Student: A glutamine on one of the target's helices sits right where the nanobody's CDR1 and CDR2 loops meet. The target is a helix-turn-helix domain-containing protein from Xanthomonas phaseoli.

Target sequence: MPSRPARARPPSKARLVFAANVKNARREQDLLQKDLHERTGLSLAYLSDVERGKANISIDNADLIARALGRPLHQLLNPCQQQLQTDPP

Starting nanobody: EVQLVESGGGLVQTGDSLRLSCAASGSDYPFQYAAWFRQAPGKQRELVARVNLGGKTKYADFAKVRFTISRDTAKQTVYLQMSSLRPEDTAVYYCAVDQFDKRYWGQGTQVTVSS

This is the structural model for those sequences.
Amino acid sequence: MPSRPARARPPSKARLVFAANVKNARREQDLLQKDLHERTGLSLAYLSDVERGKANISIDNADLIARALGRPLHQLLNPCQQQLQTDPP
Amino acid sequence: EVQLVESGGGLVQTGDSLRLSCAASGSDYPFQYAAWFRQAPGKQRELVARVNLGGKTKYADFAKVRFTISRDTAKQTVYLQMSSLRPEDTAVYYCAVDQFDKRYWGQGTQVTVSS
Repeated sequence: MPSRPARARPPSKARLVFAANVKNARREQDLLQKDLHERTGLSLAYLSDVERGKANISIDNADLIARALGRPLHQLLNPCQQQLQTDPP
Repeated sequence: EVQLVESGGGLVQTGDSLRLSCAASGSDYPFQYAAWFRQAPGKQRELVARVNLGGKTKYADFAKVRFTISRDTAKQTVYLQMSSLRPEDTAVYYCAVDQFDKRYWGQGTQVTVSS
């Protein structure tokens, strides 16, 4: 028999890194969550949960988001320091 | 490998409009920035306009009123709508895109505006 789901487990460090990187990359490009919804097909509620670290995201869904942001998935999984972003010349 | 092909240039008269197109191929990722530059004979290449993924634009002063940059991410295509063209707009127009930390350039398309 499958085990019963445990109560919500704390988010992994990887999930929190992804959540922050998605939010930062989206904002850097002046994208709304609605724009990600349009480009990925993922619901607004789900995208909100992803950026809040509340979604246990699948690799396929993470890749959809990464592609919509124009970034390879591995970059969104790297811990990164907050840096000021400037427009290219 | 990213490749860019511009089209839509040509010879027009003062006051005419033209729409330049730039088709990108060789990447499954949308580019973070897309831009048009121009280079008139004997002058340095200069920015005309650019747009990011979210649609935020920047225009050179000479372009702010008369030119509009746009993009179609699904088609990987960038456009420059030019209106009220003047002889001083005569130049080779180049498409550029930024992906990750690299900029790619097209071959350029000639725009010539006669009086």

Tutor: That is the target's Gln29, numbering each chain sequentially rather than by an antibody scheme. All structures and outcomes here are predictions, with nothing measured in a lab.

Student: What happens with Asp28Arg and Lys56Ile in the binder?

Tutor: The mutant ranks far worse. Originally, CDR1's Asp28 forms a salt bridge with target Arg67, and CDR2's Lys56 rests against target Asp30. Both substitutions remove a complementary charge, but no reliable pose emerges to show which matters.

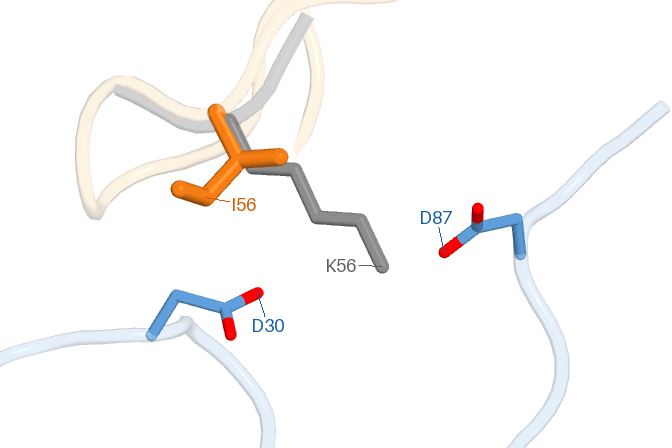
Lys56Ile, overlaid on the earlier pose, with the old side chain gray, the new one orange, and target Asp30 and Asp87 blue. In every panel, a dashed line is a polar contact in that particular model; a bond that most other predictions lack is treated as absent in the text.

Student: And Pro30Leu with Leu53Trp?

Tutor: This also ranks far worse. Binder Pro30 lies against target Gly70, while Leu53 nestles among target Gln29, Leu31 and Leu69. Larger side chains may not fit, though the mutant cannot be placed with confidence.

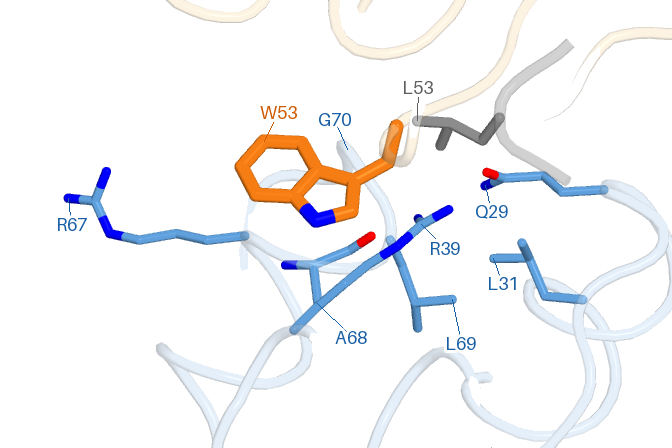
Leu53Trp with target Gln29, Leu31, Arg39 and Leu69.

Student: How about Arg50Pro with Phe100Tyr?

Tutor: That pair ranks worse. Arg50's salt bridge to target Asp87 disappears, and proline makes no lasting contact. In CDR3, Tyr100 keeps target Arg71 but trades Pro72 for Gln75. A new salt bridge from binder Lys56 to target Asp30 apparently cannot compensate.

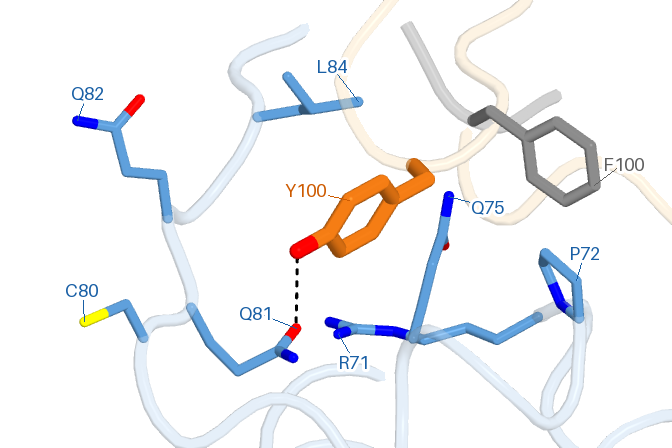
Phe100Tyr with target Arg71, Pro72 and Gln75.

Student: What does Tyr29Glu do?

Tutor: It ranks far worse, leaving no dependable pose. The binder's tyrosine lies across target Arg67, Gly70, Arg71 and Pro72. Despite those arginines, the patch seems to need a broad ring more than a negative charge.

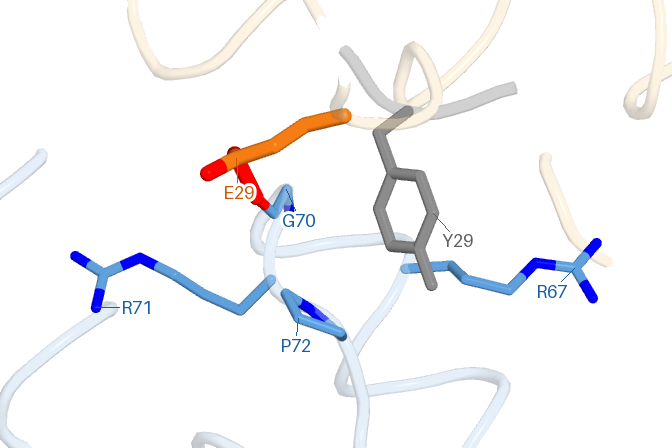
Tyr29Glu with target Arg67, Gly70, Arg71 and Pro72.

Student: And Gln32Asp, also in CDR1?

Tutor: The ranking is far worse, and the pose uncertain. Gln32 touches target Gln29 and hydrogen-bonds to the backbone of target Gly70. Aspartate is shorter and cannot donate a side-chain hydrogen bond, which may explain the drop.

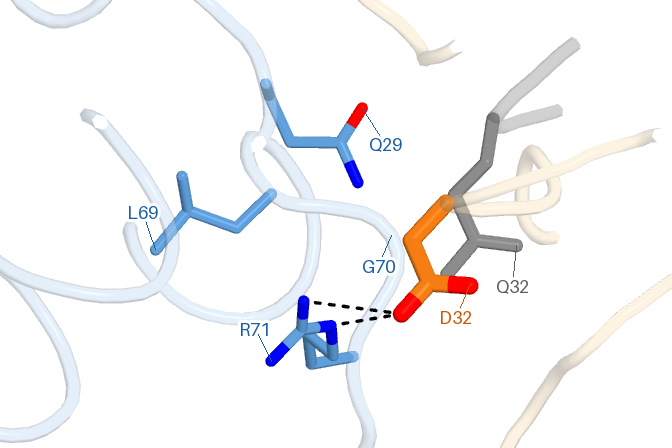
Gln32Asp with target Gln29, Leu69 and Gly70.

Student: What about Gly54Arg in CDR2?

Tutor: It too ranks far worse, with no trustworthy pose. Gly54 makes a backbone-to-backbone hydrogen bond with target Gln29, and so close an approach probably leaves little room for arginine.

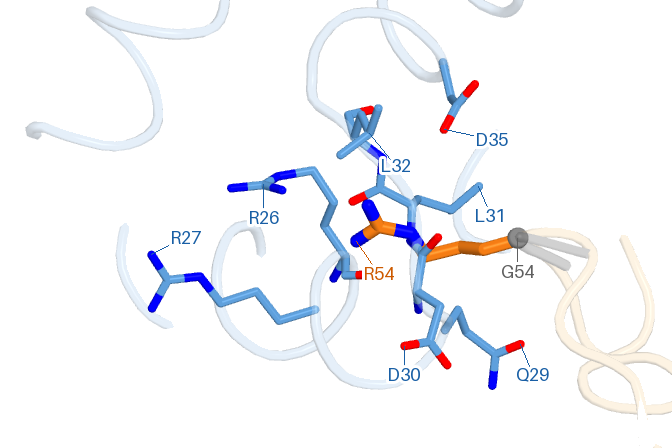
Gly54Arg, overlaid on the earlier pose, with target Gln29, Asp30 and Leu31.

Student: How do Arg50Tyr and Asp98Asn fare?

Tutor: Together they rank better than the start, making this the best design so far. Tyr50 gives up the salt bridge to target Asp87 and lies against target Pro88 and Pro89. In CDR3, Asp98 only grazes Pro88, whereas Asn98 hydrogen-bonds to Asp87's backbone. Rings suit prolines, and removing an acid near Asp87 may ease repulsion, but the credit cannot be divided.

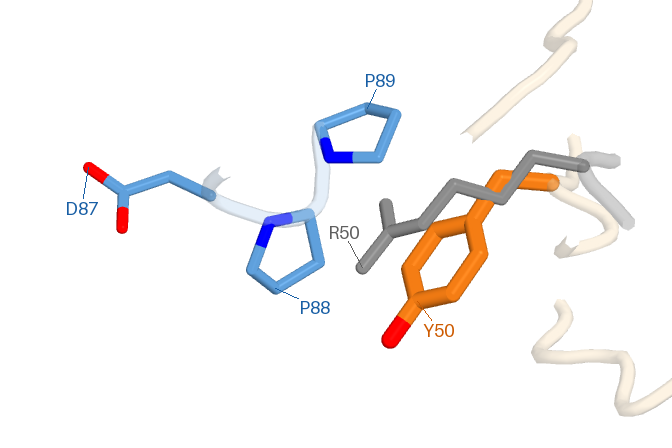
Arg50Tyr with target Asp87, Pro88 and Pro89.

Student: And adding Pro30Ser to that?

Tutor: It ranks better and is carried forward. Where proline simply leans on target Gly70, Ser30 hydrogen-bonds to the backbone of target Arg67 and Ala68. Serine offers a backbone NH and a hydroxyl, which plausibly suit the exposed carbonyls at this helix's end.

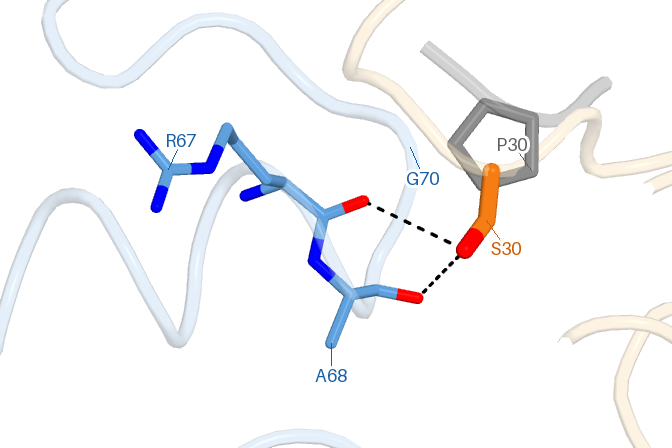
Pro30Ser with target Arg67, Ala68 and Gly70.

Student: What of Asp28Tyr with Tyr50Arg?

Tutor: This mutant ranks better and becomes the best design so far. Asp28 by now hardly reaches target Arg67, but Tyr28 packs against and hydrogen-bonds with both Arg67 and target Asp63. Restored Arg50 regains its salt bridge to target Asp87, and binder Arg103 bonds to the backbone of target Pro89, although Ser30 loses its bond to target Ala68. Either substitution could drive the gain.

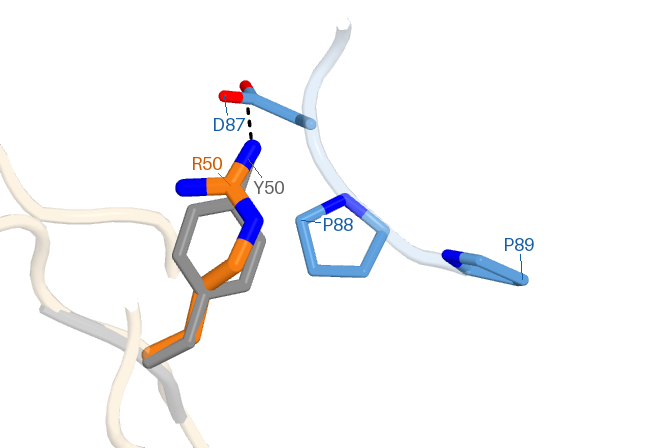
Tyr50Arg with target Asp87, Pro88 and Pro89.

Student: And Tyr28Asn with Tyr33Ile?

Tutor: They rank worse. Asn28 still touches target Arg67 but loses Asp63. Ile33 keeps target Pro88 and adds Thr86, yet cannot make tyrosine's hydrogen bond to target Gln29. Both losses may contribute.

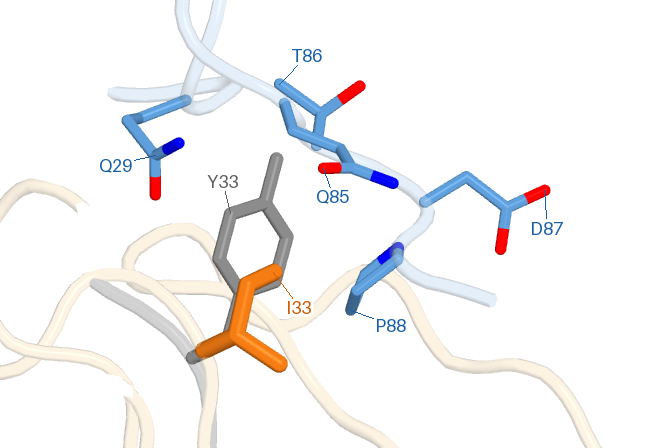
Tyr33Ile with target Gln29, Thr86 and Pro88.

Student: What does Arg50Asp do?

Tutor: Reversing that charge ranks far worse. The salt bridge to target Asp87 goes, and Asp50 merely brushes target Pro88. Binder Gln32, Tyr33 and Asn52 also lose contacts, suggesting that repulsion from Asp87 unsettles the wider interface.

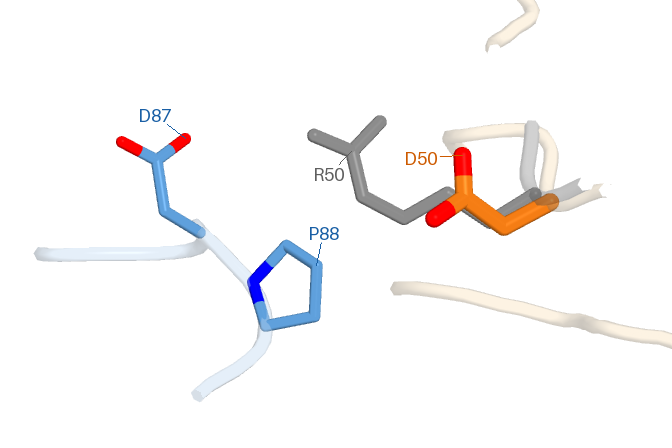
Arg50Asp with target Asp87 and Pro88.

Student: How about Arg50Lys with Asn52Val?

Tutor: The pair ranks far worse and has no convincing pose. Lysine retains the charge that pairs with target Asp87, though with different geometry. Valine lacks the amide of Asn52, which hydrogen-bonds to target Asp30 and the backbone of Gln29. Neither change can be blamed alone.

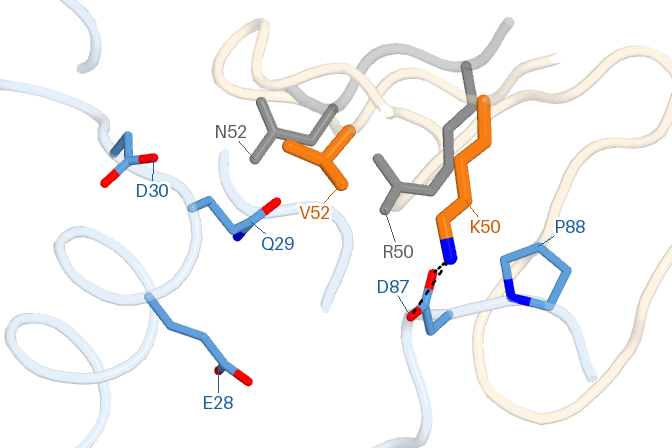
Arg50Lys and Asn52Val with target Gln29, Asp30 and Asp87.

Student: And Tyr33His?

Tutor: Histidine ranks worse. It stays against target Pro88, but its hydrogen bond goes to the backbone of target Thr86 instead of to Gln29. Tyrosine's longer reach probably matters.

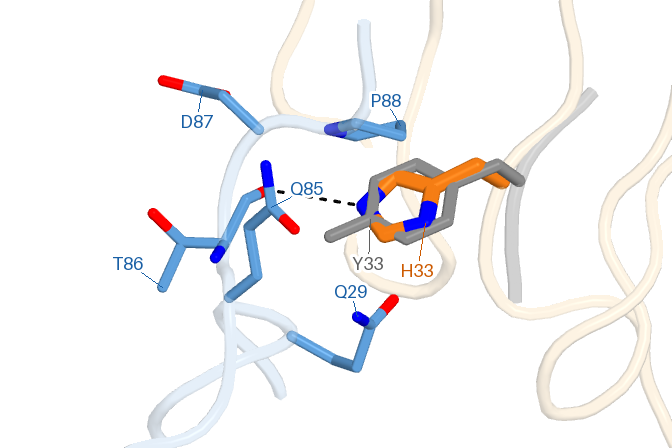
Tyr33His with target Gln29, Thr86 and Pro88.

Student: What happens with Gln32Ser?

Tutor: It ranks far worse. Gln32 fits against target Gln29 and Gly70 and bonds to Leu69's backbone, while serine scarcely reaches Gln29. Binder Tyr33, Asn52 and Leu53 lose contacts with Gln29 as well. As with aspartate, the side chain seems too short.

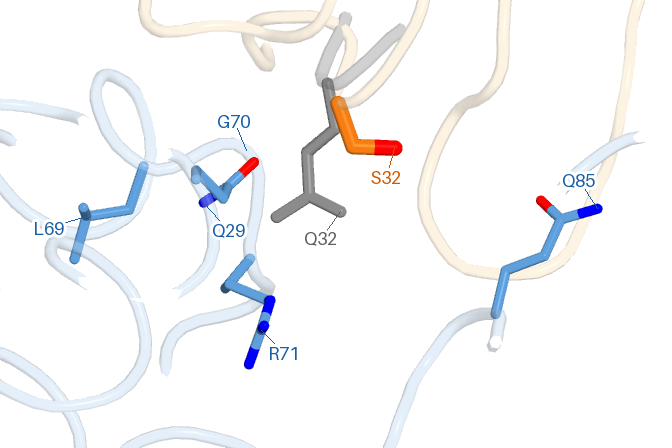
Gln32Ser with target Gln29, Leu69 and Gly70.

Student: And Tyr28His with Phe100Gln?

Tutor: That mutant ranks far worse. It replaces the ring against target Asp63 and Arg67, and the ring covering target Gly70, Arg71 and Pro72. Lost packing is a reasonable guess, but there is no reliable pose to confirm it.

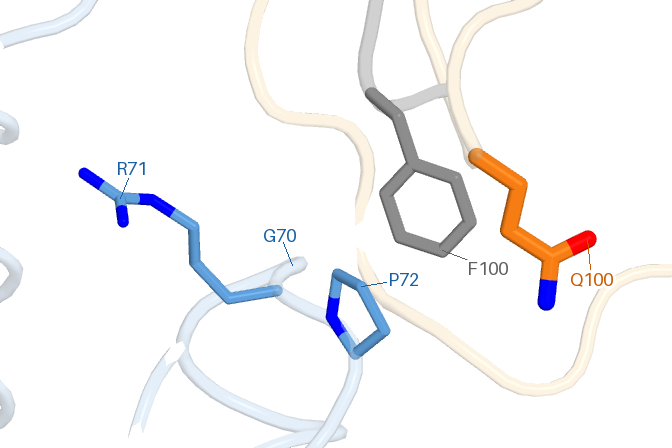
Phe100Gln, overlaid on the earlier pose, with target Gly70, Arg71 and Pro72.

Student: What about Tyr28Arg with Ser30Arg?

Tutor: These rank far worse. Arg28 exchanges tyrosine's hydrogen bonds for a salt bridge to target Asp63, but sits close to target Arg67. Arg30 keeps the backbone-to-backbone bond with Arg67 while pressing against target Arg39. Repulsion between like charges probably outweighs the new bridge.

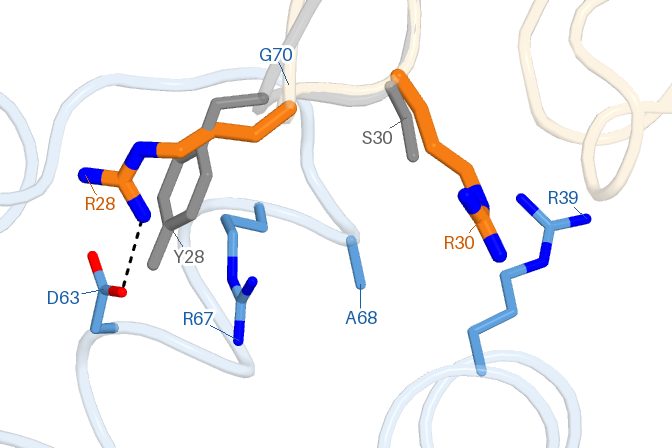
Ser30Arg and Tyr28Arg with target Arg39, Asp63 and Arg67.

Student: Which design comes out best overall?

Tutor: The one carrying Asp28Tyr, Pro30Ser and Asp98Asn, with arginine back at position 50. It ranks far better than the start, and its predicted interface is moderately confident.

Final nanobody: EVQLVESGGGLVQTGDSLRLSCAASGSYYSFQYAAWFRQAPGKQRELVARVNLGGKTKYADFAKVRFTISRDTAKQTVYLQMSSLRPEDTAVYYCAVNQFDKRYWGQGTQVTVSS

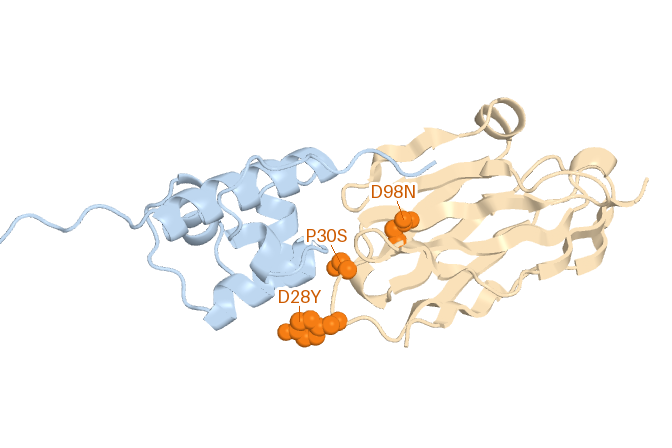
The whole final complex, with the target pale blue, the binder pale orange, and side chains that differ from the start as orange spheres.

Student: So what does this target want from a binder?

Tutor: The predictions favor surrounding target Gln29 with the binder's long, polar Gln32 and Tyr33, beside a CDR2 that keeps Asn52, Leu53 and a tiny Gly54. Along the target stretch from Asp63 to Pro72, they favor rings at binder positions 28, 29 and 100, with Ser30 bonding to the backbone. Of those rings, only Tyr29 is tested alone.

Facing the target's Asp87 to Pro89 loop, they favor arginine at binder position 50, though tyrosine also appears in an improved design, and perhaps a neutral amide at 98. They argue against acids at binder positions 29, 32 and 50, shorter side chains at 32 and 33, bulk at 54, and paired arginines at 28 and 30, where the target has arginines of its own.